# Fitting a helical minibinder to nascent polypeptide-associated complex protein

The starting design is an 85-residue, three-helix minibinder that lays its first two helices against nascent polypeptide-associated complex protein, or possibly just one domain of it.

Target sequence: MFPMGGMNPRQMKKLMRQMGIRMEELEGVKEVIIRLENKEIVIKEPVVTVITAQGEKSYQIIGPEEVKPIISISEDDIKLVMEQAGVDYETAKKALEEAEGDLAEAILKLTEG

Starting design: SEEAEEEVMELAEELLRLIKRLMKRNPGRGSRRIIFAAPIPINDYLLLERRAEENGERRIPEDDLATVGRSLASAKRELREELRQ

Co-folded model of the target and the binder:
């Protein structure tokens, strides 16, 4: 017999467990990283819940995201910046990383005073 | 409000009943993704309730209630569609 007036949260969690659905918080998570072909999504200090149903697991992730592009910078690009801006390898690489792979922007930053 | 919280609880109850029906019908008929997804808004609601209790608040904020209510309604629509197949 179902009680009149609905179910409280504790009763609801108990029913879910009886149905074979377990929901447990994963403790101590510092970050979640989702890597895509050309970017990654970073969620720092998320709340992560593990959902177990029918012998399988899924993960619910709650938190603010930070989207970071994945930039591919070639050795040839670095050498070009070194030559055009008159700087060493590490300086050229860093400038190119800061310019997100844009050669002209990297060279311009290094040659402007 | 107390009325908005009761509506959300009723949506969560309805959703839970639909999940139970889908699980009894045939868990291997392509329903697994929906069975994993449907509990999420129920968990969101339960987390909001726990947070309000821990902060000594009487009610879940109305904006949070509206958000989880929409998620519950959306999940309910998806389950009803799946059960029609």
């Amino acid at each position: 017999m179902f009680p009149m007036g609905g179910m409280n949260p504790r009763q609801m969690k108990k029913l879910m467990r009886q149905m074979g659905i377990r929901m447990e918080e994963l403790e101590g998570v510092k970050e979640v990283i989702i890597r895509l072909e050309n970017k990654e999504i970073v969620i720092k200090e998320p709340v992560v819940t593990v959902i177990t149903a029918q012998g399988e697991k899924s993960y619910q992730i709650i938190g603010p995201e930070e989207v970071k592009p994945i930039i591919s910078i070639s050795e040839d690009d670095i050498k070009l910046v070194m030559e055009q801006a008159g700087v060493d390898y590490e300086t050229a690489k860093k400038a190119l990383e800061e310019a997100e792979g844009d050669l002209a922007e990297a060279i311009l930053k290094l040659t402007e005073g | 409000s107390e009325e908005a919280e009761e509506e959300v609880m009723e949506l969560a109850e309805e959703l839970l009943r639909l999940i139970k029906r889908l699980m009894k019908r045939n868990p291997g008929r392509g329903s697994r993704r929906i069975i994993f997804a449907a509990p999420i808004p129920i968990n969101d609601y339960l987390l909001l309730e726990r947070r309000a209790e821990e902060n000594g608040e009487r009610r879940i904020p109305e904006d949070d209630l509206a958000t989880v209510g929409r998620s519950l309604a959306s999940a309910k629509r998806e389950l009803r569609e799946e059960l029609r197949q």

Binder helix 1 runs along a methionine-rich helical patch of the target formed by Met12, Leu15, Met16 and Met19. Helix 2 stretches from the target's Pro9 across its strands, with binder Phe36 near target Ala53, binder Asn43 and Asp44 hydrogen bonding to target Gln60, and salt bridges to target Glu25 and Glu56.

All structures and changes in binding described here are computed, and none is measured. Each design is built on and compared with the best one so far, which I call the working design.

## Helix bodies and the connecting loop

A12P is predicted to impair binding severely. Binder Ala12 sits in helix 1 against the target's Met12, and with proline there the complex has no reliable pose. Proline lacks the backbone NH that a helix needs for hydrogen bonding, so it probably distorts this stretch.

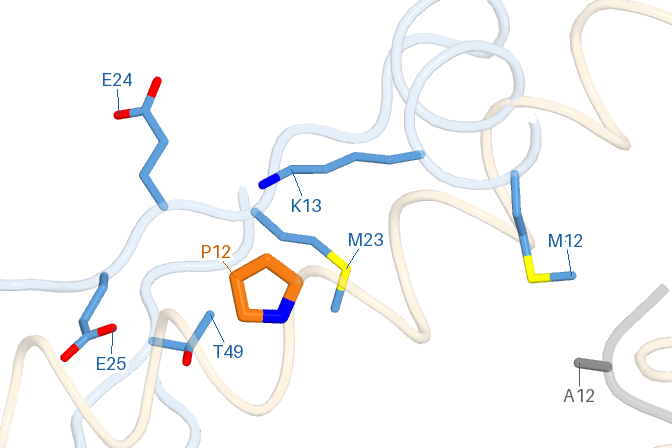
A12P overlaid on the earlier pose near target Met12 and Lys13, with the old side chain gray, the new one orange and target residues blue. Each close-up shows one of several predicted models, with close polar atoms joined by dashes; only those that persist from model to model count as bonds in the text.

With I19P and I40N together, computed binding goes down sharply. Binder Ile19 touches target Met19 and binder Ile40 touches target Gln60, but the edited binder cannot be placed with confidence. A proline inside helix 1 is a natural suspect, though the pair does not separate its effect from the asparagine's.

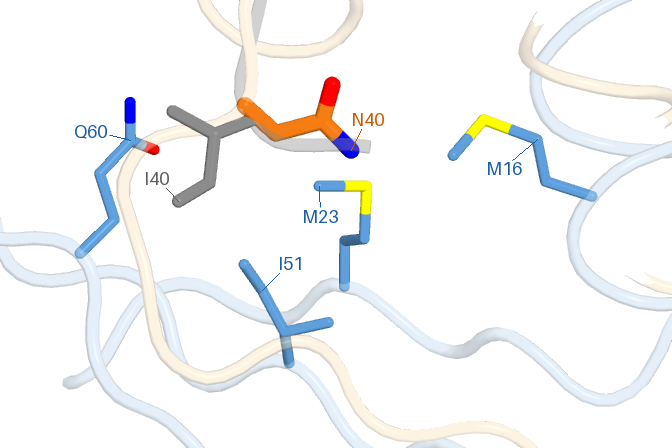
I40N overlaid on the earlier pose, with target Met16, Met23, Ile51 and Gln60.

P27H leaves predicted binding about the same. Binder Pro27, in the loop after helix 1, only grazes target Gln54, and histidine finds no lasting partner. The starting design remains the working design.

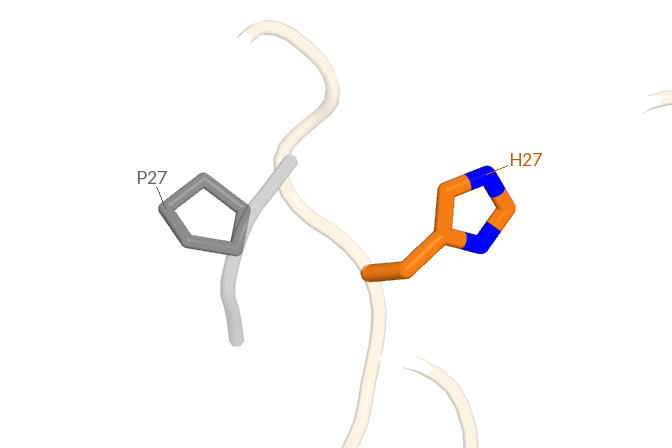
P27H, with the old binder overlaid on the new pose and no target residue close enough to draw.

## Helix 2 and the surface beneath it

L46F with A73Q is predicted to improve binding. Binder Leu46 reaches only target Pro9, whereas phenylalanine also meets Met12, Lys13 and Met23. Binder Asn43 gains contact with target Thr49 too. A broad ring suits flexible methionines and the hydrocarbon stem of a lysine, and position 73 in helix 3 has no steady target contact either way. The ring is therefore the likelier cause, although it is not tested alone. Both edits enter the working design.

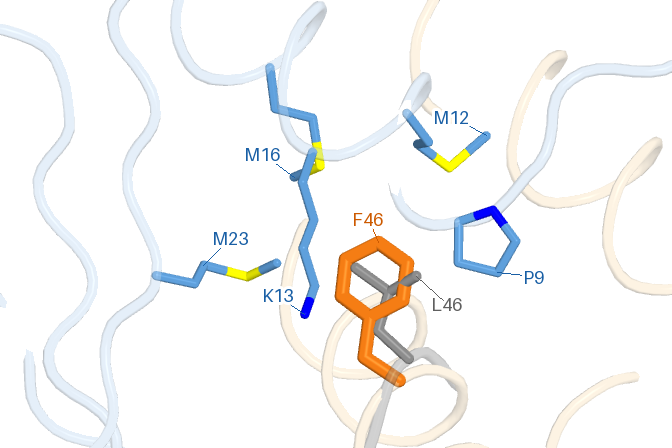
L46F among target Pro9, Met12, Lys13, Met16 and Met23.

Computed binding goes up with F36H. Binder Phe36 rests against target Ala53, Glu56 and Ser58. Histidine keeps those neighbours, touches Lys57, and hydrogen bonds to Ser58 and the backbone of Ala53, while binder Ile40 picks up target Ile51. This patch offers polar partners that a phenyl ring cannot satisfy, which plausibly explains the gain. His36 is carried forward.

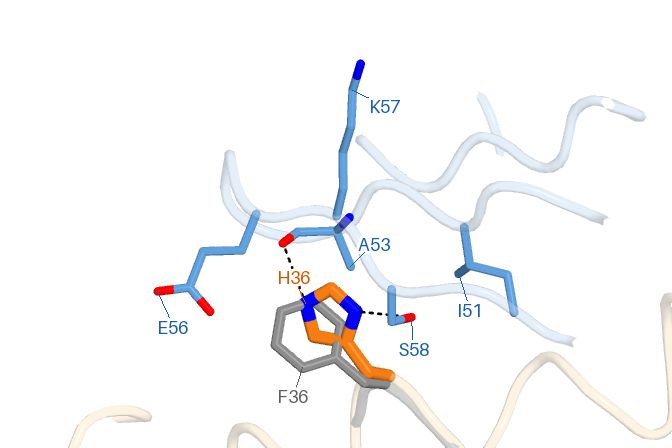
F36H beside target Ile51, Ala53, Glu56, Lys57 and Ser58.

I40A makes little difference to computed binding. Binder Ile40 lies against target Ile51 and Gln60, and alanine gives up that packing but shows a backbone hydrogen bond to Gln60. Binder Arg32 also loses its packing against target Glu56. The bulk at position 40 seems dispensable, but removing it brings no benefit, so isoleucine stays.

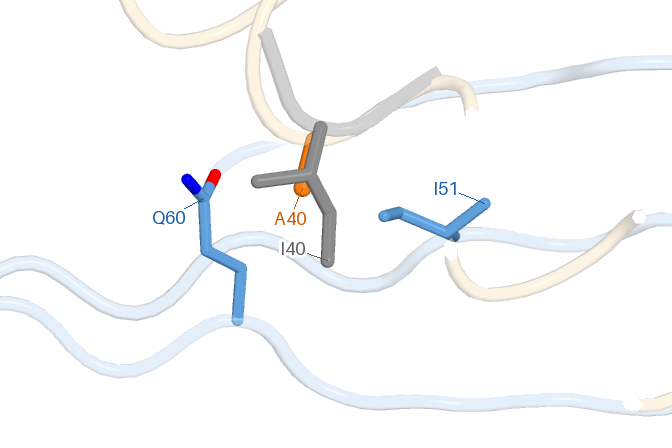
I40A next to target Ile51 and Gln60.

## The face toward the target's N-terminal region

M9Y is predicted to impair binding. Binder Met9, early in helix 1, touches target Asn8 and Met12. Tyrosine adds Met7 and Pro9 and hydrogen bonds to the backbone of Met7 and Asn8, while binder Leu16 loses target Met12. The richer local contacts do not explain the decline. Perhaps the rigid ring shifts the helix, so it pays to look beyond the edited residue.

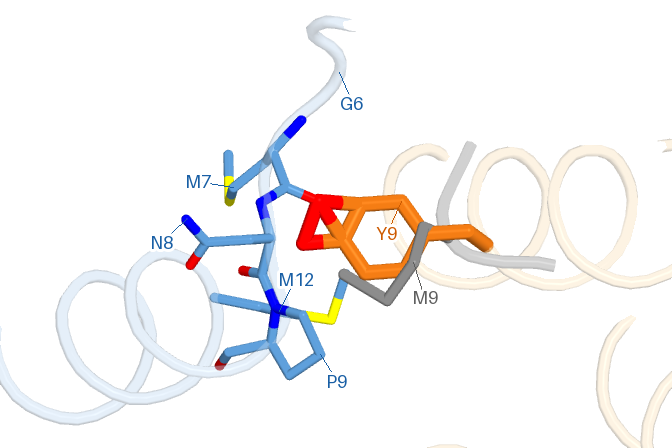
M9Y with target Gly6, Met7, Asn8, Pro9 and Met12.

For E13D, predicted binding holds steady. Binder Glu13 touches target Met7 and hydrogen bonds to its backbone. The shorter aspartate loses both interactions and meets target Phe2 instead, suggesting that this hydrogen bond to a loop is replaceable.

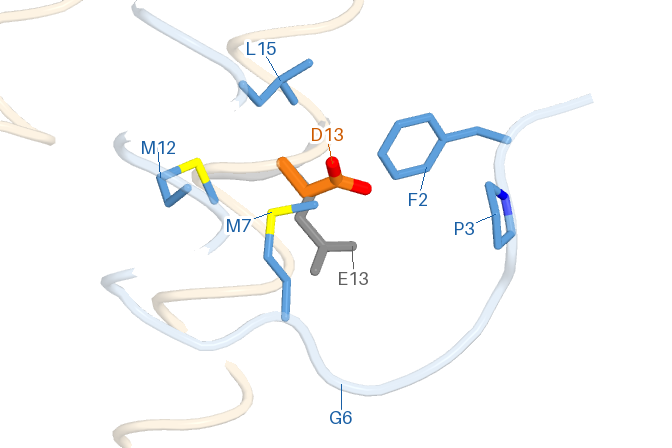
E13D near target Phe2, Gly6, Met7, Met12 and Leu15.

Pairing M9N with F46S sends computed binding far down. Binder Met9 and Phe46 both contact target Met12, and Phe46 also covers Pro9, Lys13 and Met23. With small polar residues at both positions, no dependable pose emerges. The loss of nonpolar cover is a reasonable explanation, but the blame cannot be divided between the edits.

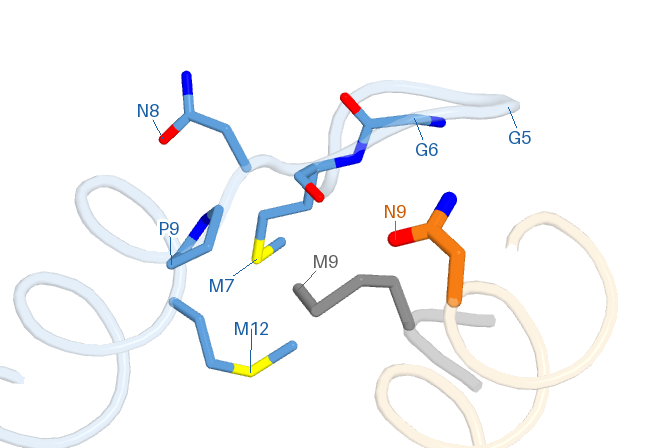
M9N overlaid on the earlier pose, with target Met7, Asn8, Pro9 and Met12.

## Along the two contact helices

A12W with I35T is predicted to impair binding greatly. Tryptophan extends the alanine's contact with target Met12 to Pro9 and Met16, while threonine loses the isoleucine's contact with target Gln54 and just brushes Ala53. Along helix 1, binder Met9 loses target Asn8, Glu13 loses its hydrogen bond to target Met7, and Leu16 loses target Leu15. That pattern suggests a bulky ring wedging the helix away, though the threonine may contribute.

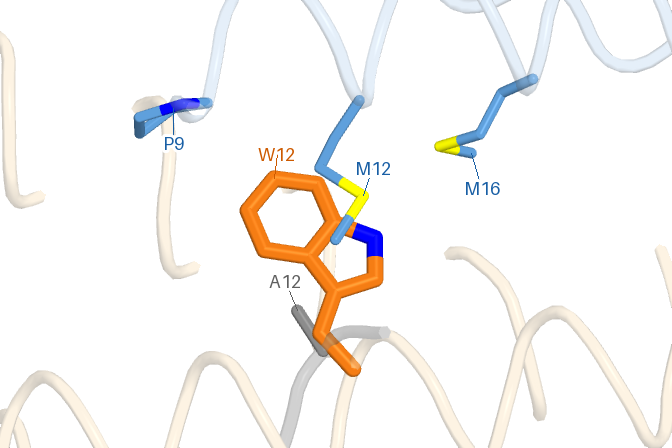
A12W against target Pro9, Met12 and Met16.

Computed binding goes down with F46R. Arginine forms a salt bridge with target Glu25 but abandons the phenylalanine's contacts with target Pro9, Met12, Lys13 and Met23. Binder Ile40 also loses target Ile51. A charge pair apparently cannot repay the lost packing, which supports a nonpolar ring at this position.

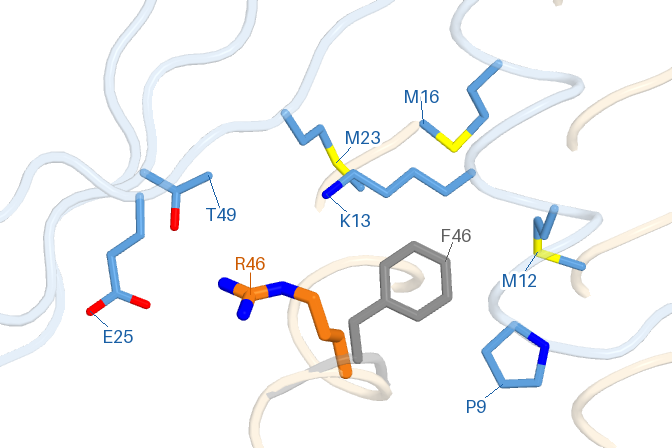
F46R with target Pro9, Met12, Lys13, Met23 and Glu25.

R17A has no appreciable effect on predicted binding. Binder Arg17 in helix 1 leans on target Phe2, and alanine makes no stable contact. Binder Leu16 also loses target Met12, as it does with M9Y, so that loss alone probably does not account for the tyrosine's result.

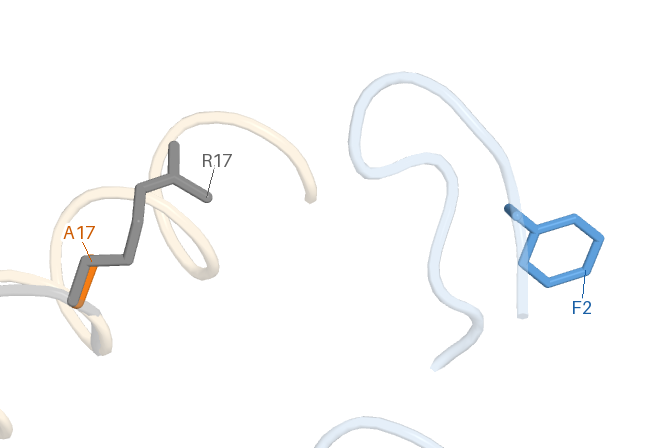
R17A beside target Phe2.

E13Y with I35V leaves computed binding roughly level. Tyrosine trades the glutamate's hold on target Met7 for contact with Met12 and Leu15, and valine keeps the isoleucine's contact with target Gln54. Binder His36 gains target Thr52 as binder Ile40 loses target Ile51. These exchanges may simply balance, and neither edit is kept.

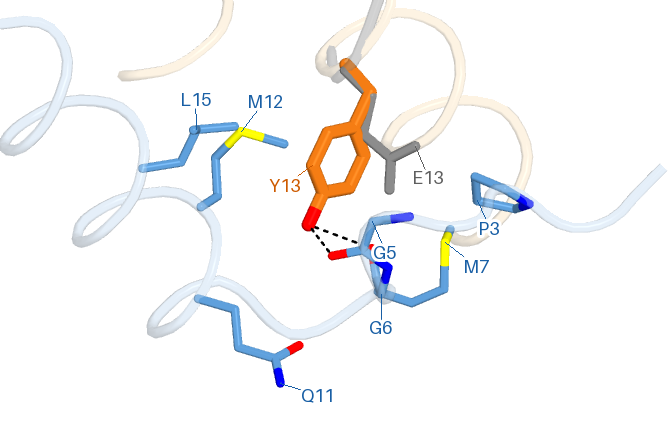
E13Y near target Met7, Gln11, Met12 and Leu15.

P39I is predicted to improve binding by a large margin. Binder Pro39, within helix 2, touches only target Ile21 in the working design, while isoleucine reaches Ile21, Met23 and Ile51. A branched hydrocarbon suits that greasy cluster, and restoring a backbone NH may also steady the helix.

The surroundings adjust as well. Binder Met23 and Arg32 gain target Gln54, while binder Ile19, Ile40 and Asn43 lose packing against target Met19, Ile51 and Thr49, respectively. Ile39 joins the working design.

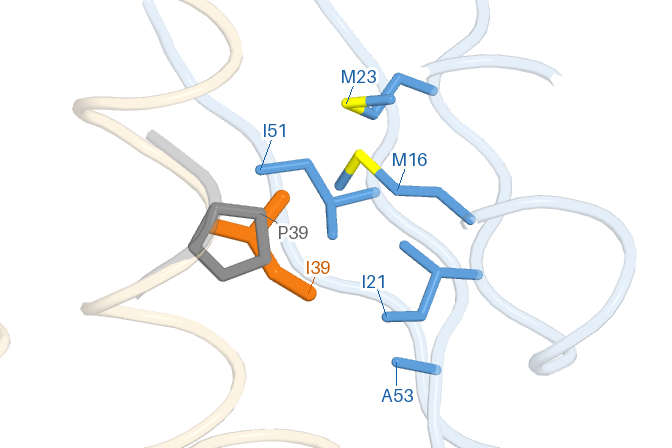
P39I among target Met16, Ile21, Met23, Ile51 and Ala53.

## Helix 3 and the rim of the interface

With A66R, predicted binding is essentially unchanged. Binder position 66 lies in helix 3, and neither side chain makes lasting contact with the target, so the added charge has no evident partner there.

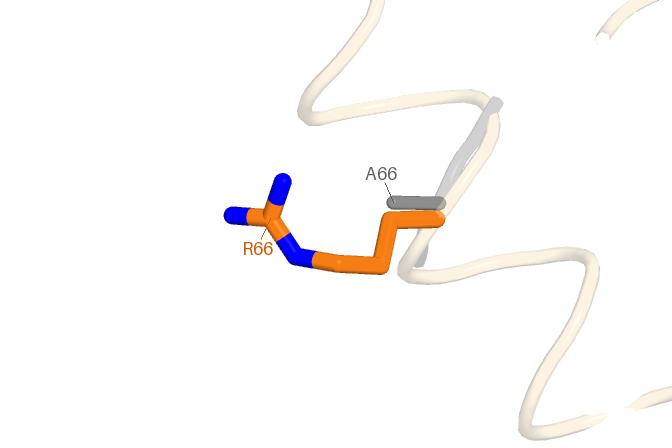
A66R, with no target residue close enough to draw.

D44T neither raises nor lowers computed binding noticeably. Binder Asp44 in helix 2 hydrogen bonds to target Gln60, and threonine does the same. A neutral hydroxyl seems to serve this amide as well as a carboxylate does.

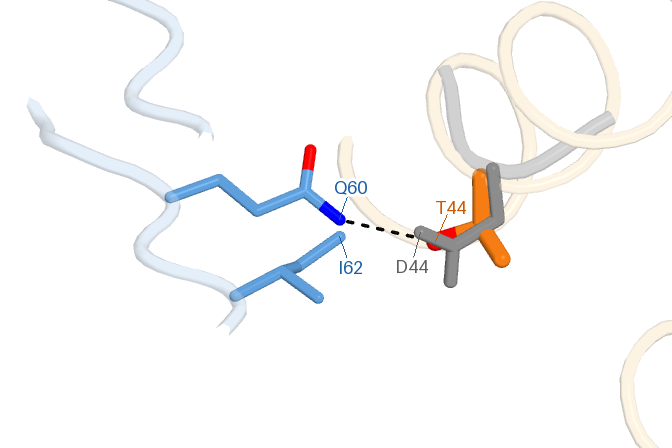
D44T near target Gln60 and Ile62.

Predicted binding stays much the same with R17F. Like the binder's arginine, phenylalanine touches target Phe2, but pairing the rings brings no gain. Taken with R17A, this suggests that the tip of the target's chain contributes little.

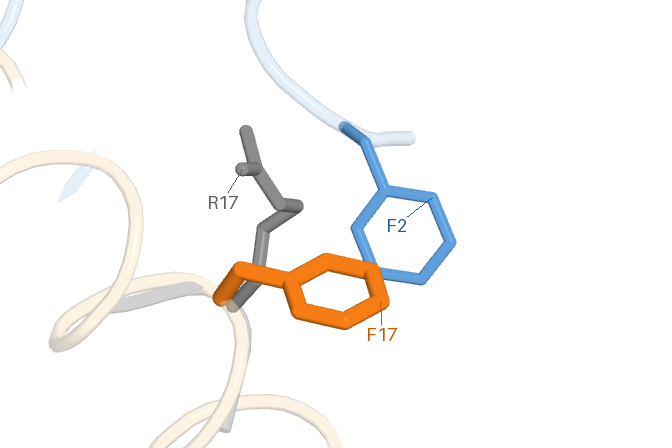
R17F beside target Phe2.

R77D also leaves computed binding where it was. The edit reverses a charge in binder helix 3, where neither arginine nor aspartate engages the target steadily. Arg77 stays.

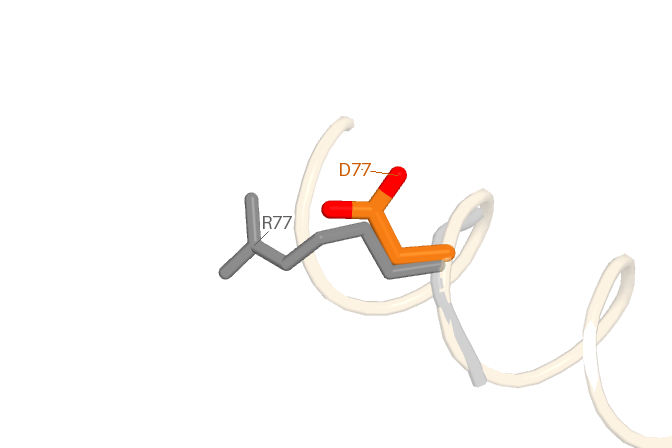
R77D, with no target residue close enough to draw.

## The whole interface

The best design carries F36H, P39I, L46F and A73Q. It has a confidently modelled interface and is predicted to bind far better than the starting design.

Final design: SEEAEEEVMELAEELLRLIKRLMKRNPGRGSRRIIHAAIIPINDYFLLERRAEENGERRIPEDDLATVGRSLQSAKRELREELRQ

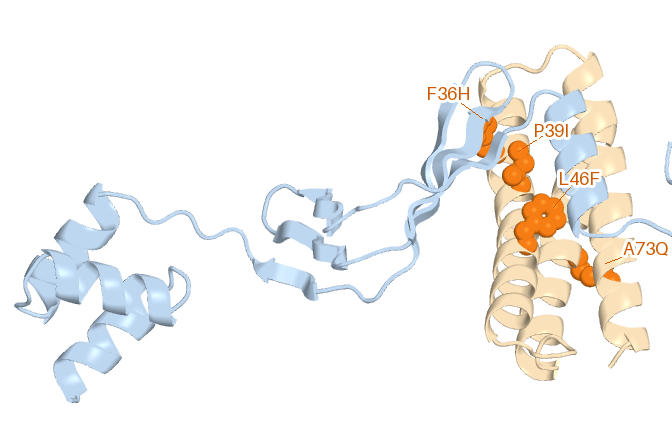
The final complex, with the target pale blue, the binder pale orange and side chains that differ from the start as orange spheres.

The predictions favor a binder whose helix 2 matches each patch beneath it. Position 39 wants a branched nonpolar side chain such as isoleucine for target Ile21, Met23 and Ile51. Position 46 does best with phenylalanine, spread over target Pro9, Met12, Lys13, Met16 and Met23. Position 36 prefers histidine, a ring that can hydrogen bond to target Ser58 and the Ala53 backbone.

On helix 1, they favor keeping flexible Met9 and small Ala12 against target Met12. Binder Leu16 against the methionine patch, Asn43 at target Gln60, and the salt bridges from binder Arg32 and Arg50 are all present in the final model, but none is tested by an edit. Binder positions 13, 17, 27, 40, 44, 66 and 77 each tolerate substitution without a predicted gain.

The predictions argue against proline inside the contact helices, tyrosine at 9 and arginine at 46. On the weaker evidence of paired edits, they also discourage a bulky residue at 12 and small polar residues at 9 and 46. New contacts alone are a poor guide, so check what each edit gives up, both at its own position and along the helix.